Nanobody substitutions against a bacterial copper chaperone

The target is a bacterial copper chaperone: MITLTIPNMTCGGCAKSVTKALLNVDAQAQIETDPTTRKVQVKSNIEESTLRTALSAAGYPADPA

Starting nanobody, numbered sequentially along the chain: QVQLVESGGGLVQAGGSLRLSCVVSGSPSSNNVLGWYRQAPGKQRELVAAIRDDSKPAYVDSVKGRFTISKDNAKKTVYLQMNSLKPEDTADYFCNLFELEEDGGDVWGQGTQVTVSS

All structures and binding effects here are model predictions, and experiments might show something different.

The first candidate makes the CDR2 substitution Y59V and is predicted to be advantageous relative to the starting nanobody. Y59 forms a backbone hydrogen bond to target T53, whereas valine only grazes that residue. Binder L47 and A58 also stop packing against target T53, and binder R52 against target A57. Elsewhere, binder Y37 gains a hydrogen bond to the backbone of target N24, although this does not clearly explain a net gain. The candidate becomes the reference, the best design so far, on which further substitutions are made and judged.

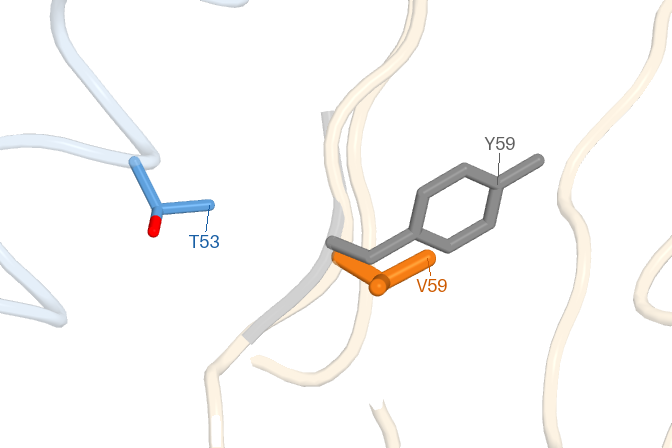
Y59V beside target T53, with the old side chain in gray, the new one in orange and the target in blue. Throughout, dashed lines are the polar contacts of just the one model drawn; the discussion ignores those that don't recur across predictions.

A58D in the binder's CDR2 is predicted to be severely damaging. Alanine lightly touches target T53 and A57, while aspartate packs against T53. The likely cost is shielding a carboxylate from water against a helical patch that offers it no salt bridge.

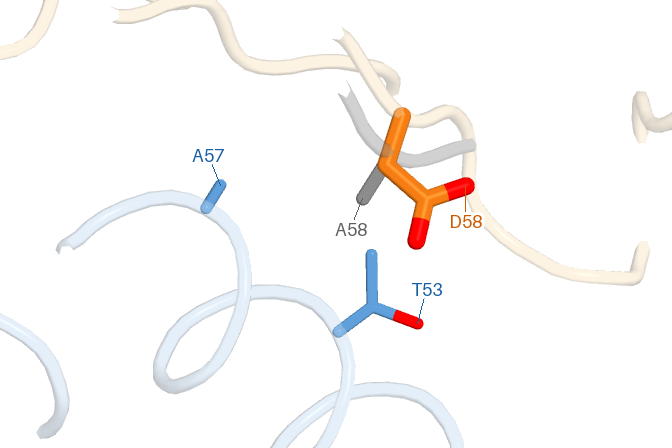
Binder A58D with target T53 and A57.

With S55G, also in CDR2, predicted affinity is lower. Serine skims target S56, A57, A58 and G59, where a helix gives way to a loop. Glycine holds no lasting contact there, and new packing of binder R52 against target A57 apparently does not compensate. The reference keeps serine.

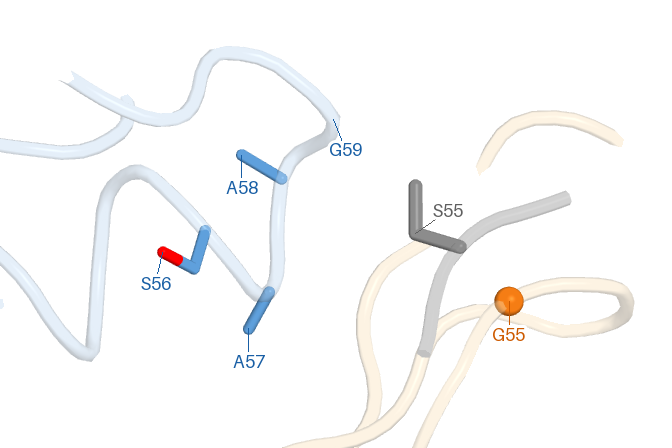
S55G with target S56, A57, A58 and G59.

Pairing A50T in CDR2 with F98Y in CDR3 is predicted to be damaging. Threonine sits more firmly against target A57 than alanine does, and tyrosine keeps phenylalanine's contacts with target K20, A21 and N24. The surroundings shift: binder V33, Y37 and Q44 gain contacts with target A57, N24 and D26 respectively, but binder V33 and R52 lose their packing against target A58, as does binder L100 against target S17. Neither substitution can be blamed alone, and both are dropped.

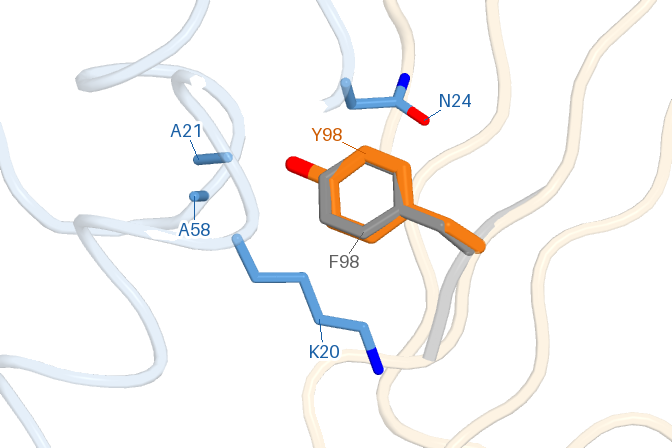
F98Y with target K20, A21, N24 and A58.

The CDR3 pair L100I and G104S lowers predicted affinity. Isoleucine still rests against target S17 but lacks leucine's backbone hydrogen bond to it, while serine preserves the backbone bond from position 104 to target K20. Between them, binder E101 loses its bond to K20 and binder E102 lets go of target K16, which suggests a less favorable fit of the loop as a whole.

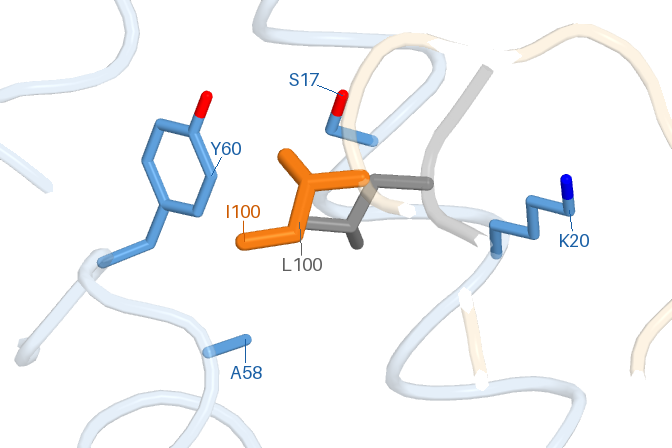
L100I with target S17, K20, A58 and Y60.

E99G with E102D is predicted to be tolerated, ranking about level with the reference. Position 99 bonds to target K20 through its backbone, which glycine can also do. The shorter aspartate at 102 trades packing and a salt bridge with target K16 for a backbone hydrogen bond and salt bridge with K20. Binder E101 loses its K20 bond, while binder D106 bonds to target N24 and binder A58 settles against target A57. These exchanges seem to cancel, and the reference stays.

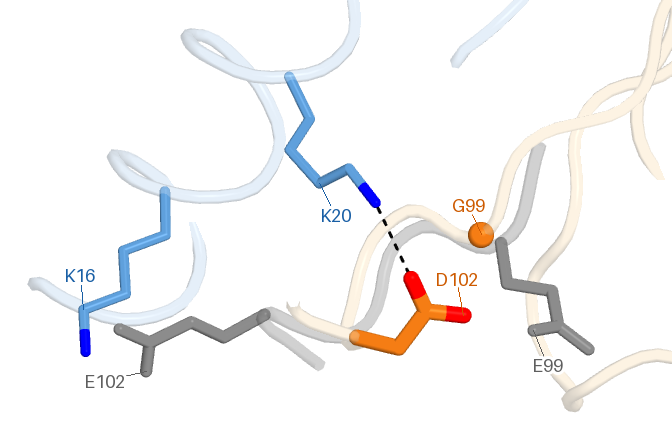
E99G and E102D with target K16 and K20.

E102N alone leaves predicted affinity essentially unchanged. The neutral amide gives up both contacts with target K16, and position 102 makes a backbone bond to target K20 as binder E101 loses one. Binder Y37 and A58 add packing against target V25 and A57 respectively. The K16 salt bridge thus looks replaceable, as ion pairs exposed to water often are. The reference retains E102.

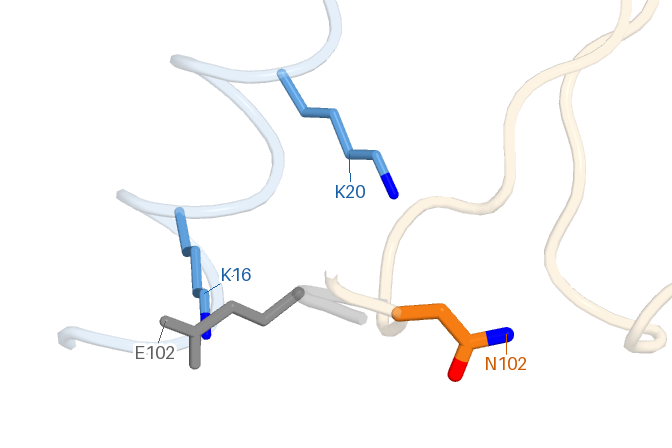
E102N with target K16 and K20.

The candidate carrying N96S and F98R has lower predicted affinity. Serine loses asparagine's hydrogen bond to target N24. Arginine bonds to both the side chain and backbone of N24 but gives up phenylalanine's packing against target K20 and A21. Binder Y37, L100 and E101 each lose a hydrogen bond too. A new salt bridge from binder D106 to target K20 and packing of L100 against A21 appear insufficient to offset the disruption.

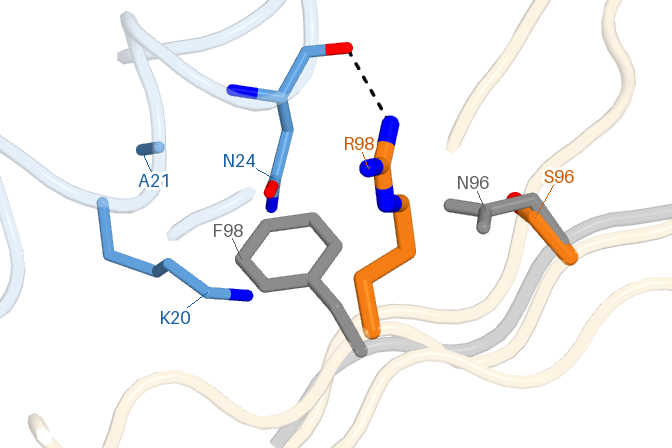
N96S and F98R with target K20, A21 and N24.

L100I combined with E101T is predicted to be strongly damaging. Position 100 keeps its packing and backbone bond with target S17, and position 101 keeps its backbone bond to target K20, so the contacts do not explain the drop. One possibility is that adjacent beta-branched residues, which restrict backbone geometry, strain the loop.

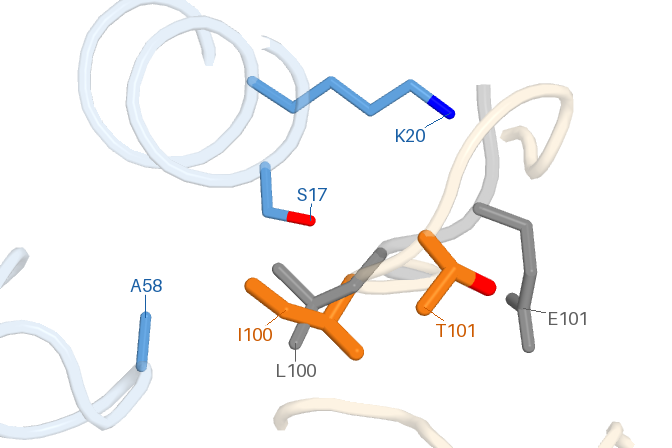
L100I and E101T with target S17, K20 and A58.

S55Q raises predicted affinity. Where serine only brushes target S56 through G59, the longer glutamine packs against G59. A target glycine leaves its backbone accessible, and a side chain with enough reach can plausibly lie against it. This also fits the loss seen on removing the side chain at 55. The reference now carries Y59V and S55Q.

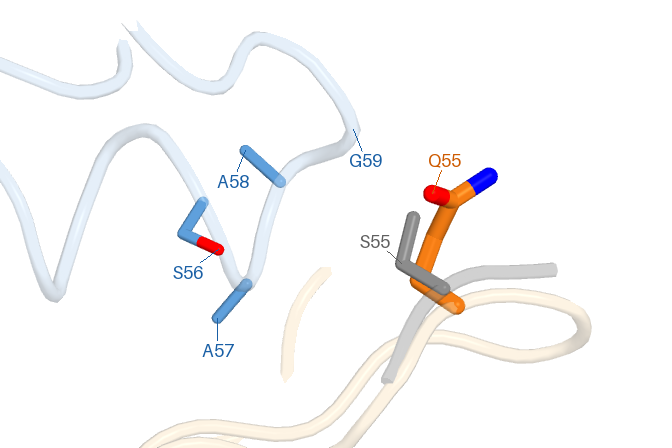
S55Q with target S56, A57, A58 and G59.

Predicted affinity is much lower with R52Y in CDR2. Arginine packs against target A58 and hydrogen bonds to its backbone, whereas tyrosine makes only glancing contact with target A57 and A58. Binder Q55 and L100 also lose their packing against target G59 and S17. Carbonyls at the end of a helix are good partners for a long, positively charged donor, a role tyrosine seems unable to fill.

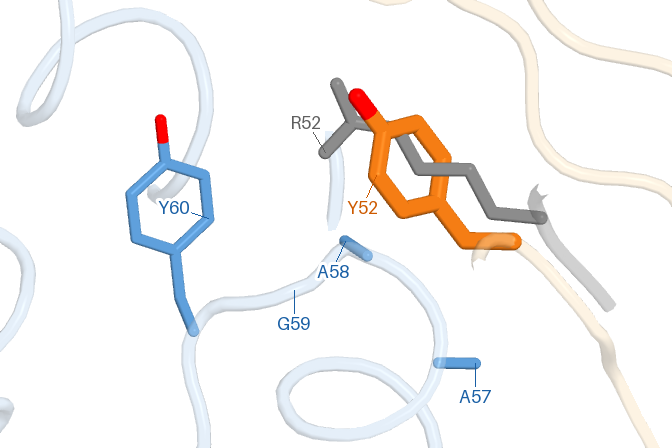
R52Y with target A57, A58, G59 and Y60.

R52M together with V59A is predicted to be highly damaging. Methionine preserves the packing against target A58 but cannot donate the hydrogen bond. Alanine at 59, like valine, scarcely meets target T53. Binder L47 regains packing against T53, and binder Y37 loses its bond to the backbone of target N24. The substitutions are not separated here, but both replacements of R52 point to its hydrogen bond mattering.

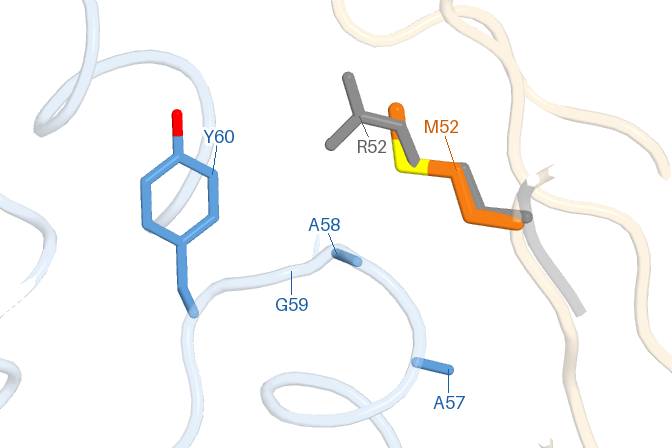
R52M with target A57, A58, G59 and Y60.

V33L in CDR1 gives lower predicted affinity. Leucine covers target A57 as well as the A58 that valine already contacts, yet binder F98 loses its packing against target A21 and binder L100 against target S17. In this background, the extra bulk may displace CDR3. The reference is unchanged.

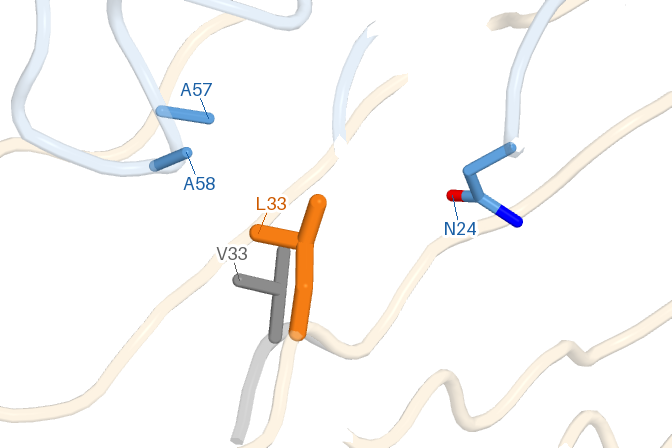
V33L with target N24, A57 and A58.

The combination of Q55G and F98L is predicted to be damaging. Glycine removes the packing against target G59. Leucine holds target K20 and N24 but not A21, and binder Y37 loses its bond to the N24 backbone, while binder R52 gains contact with target A57. The result agrees with S55G, though the share due to F98L is unknown.

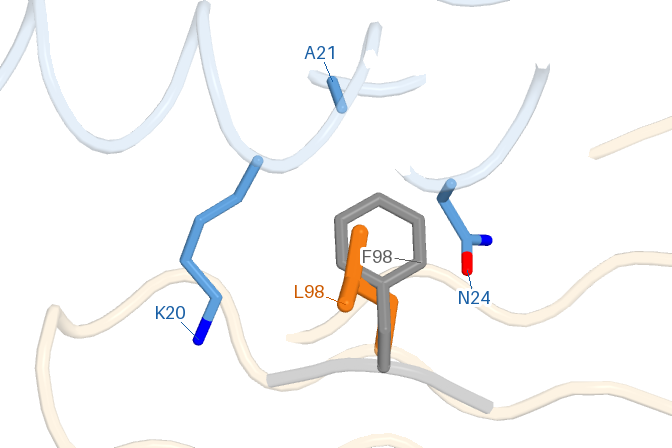
F98L with target K20, A21 and N24.

G105V in CDR3 is predicted to be tolerated, with no clear change. Glycine lies at the fringe of target K20 and valine makes no persistent target contact, so there seems little to gain or lose. It is not carried forward.

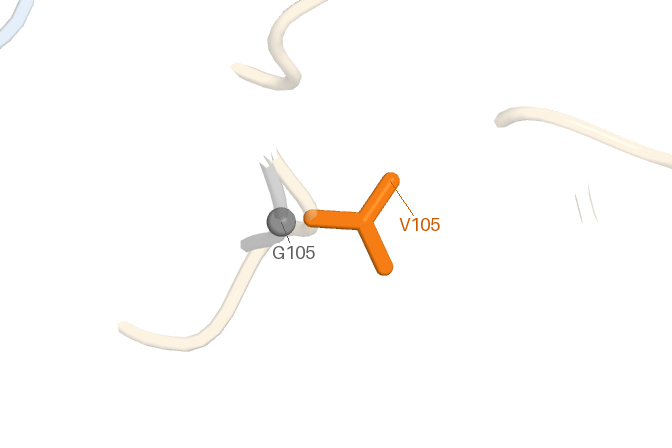
G105V, with no target residue near enough to be drawn.

With L100F, predicted affinity stays about the same. The ring packs against target S17 as leucine does, but the backbone bond to S17 disappears, along with binder G104's bond to target K20 and binder E102's packing against target K16. New packing of binder A58 against target A57 may partly compensate. The reference keeps L100.

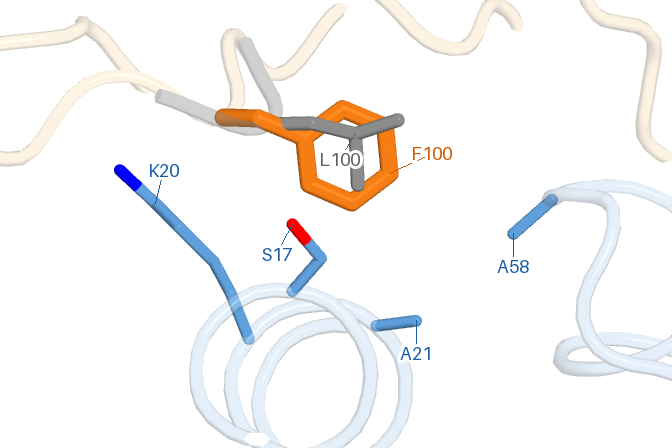
L100F with target S17, K20, A21 and A58.

V33L and F98L together are predicted to be advantageous. L33 spans target A57 and A58, while L98 packs against target K20 and N24, giving up A21. Unlike with V33L alone, binder L100 stays packed against target S17. Since F98L is the only difference between those two candidates, a reasonable inference is that the smaller residue at 98 makes room for the larger one at 33. Both join the reference.

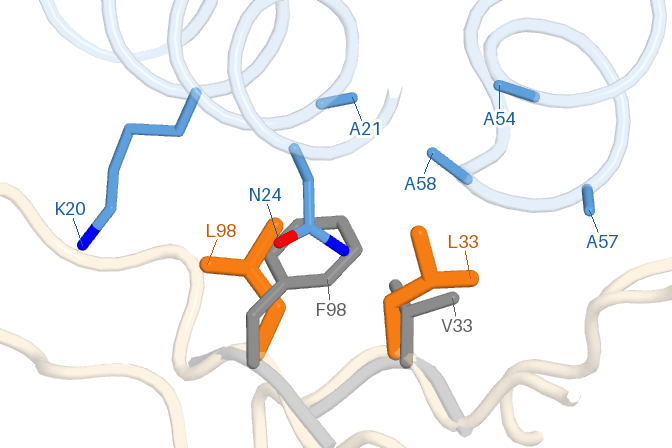
V33L and F98L with target K20, A21, N24, A54, A57 and A58.

Binder A58D, made on this new reference, lowers predicted affinity. Aspartate again replaces faint contacts with target T53 and A57 by packing against T53. The penalty is smaller than before, but its recurrence suggests that a negative charge suits this patch poorly.

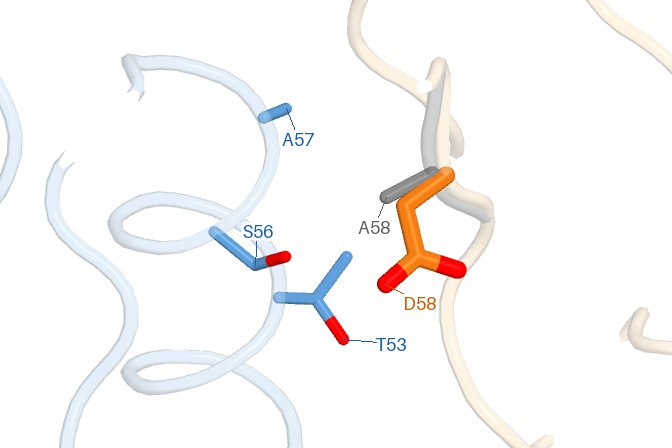
Binder A58D with target T53, S56 and A57.

K56R in CDR2 is predicted to be damaging. Lysine just reaches target S56 and A57, and arginine keeps only a marginal contact with A57. The charge is conserved, and such light contacts offer no clear explanation.

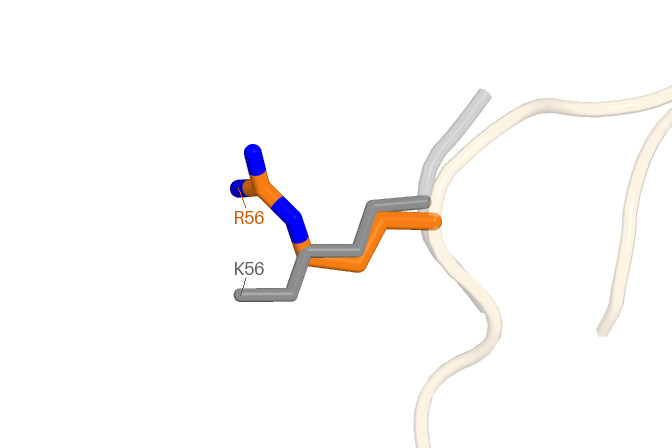
K56R, with no target residue near enough to be drawn.

The best design carries V33L, S55Q, Y59V and F98L. Its predicted affinity is much higher than that of the starting nanobody, and its interface is modelled with confidence.

Final sequence: QVQLVESGGGLVQAGGSLRLSCVVSGSPSSNNLLGWYRQAPGKQRELVAAIRDDQKPAVVDSVKGRFTISKDNAKKTVYLQMNSLKPEDTADYFCNLLELEEDGGDVWGQGTQVTVSS

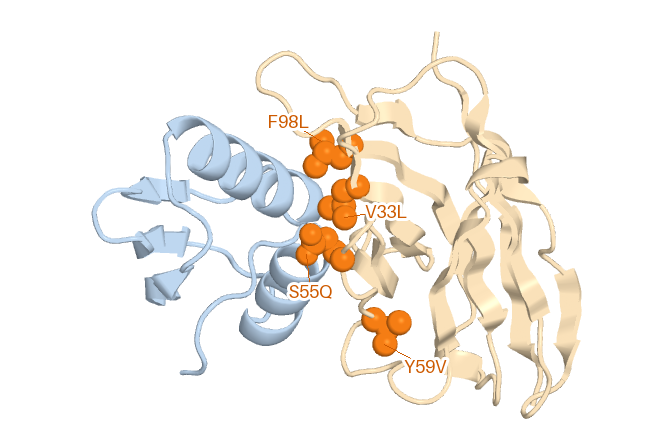
The final complex, with the target in pale blue, the binder in pale orange and side chains that differ from the start as orange spheres.

The predictions favor a binder that engages two helical stretches of this target. Along the first, binder Y37 and N96 supply polar side chains that hydrogen bond to target N24, while hydrophobic L98 packs against target K20 and N24, and L100 against target S17. The CDR3 backbone does much of the rest, bonding to K20 from positions 99, 101 and 104 and to S17 from 100. Binder positions 99, 102 and 105 accept some variation, and the salt bridge to target K16 appears optional.

Along the second stretch, the predictions favor aliphatic side chains over the target's alanines and threonines: binder L33 on A57 and A58, binder L47 on T50 and A54, and binder V60 on T53. They also favor arginine at 52 to bond to the backbone of target A58, glutamine at 55 to reach target G59, and valine over tyrosine at 59. Leucine at 33 is favored alongside leucine at 98 but not phenylalanine, so the two positions are best chosen together.

The binder changes to avoid, on these predictions, are replacing R52 and placing aspartate at 58, glycine at 55 or arginine at 56. The pairs containing L100I, F98Y or F98R are also disfavored, although none of those substitutions is tested alone.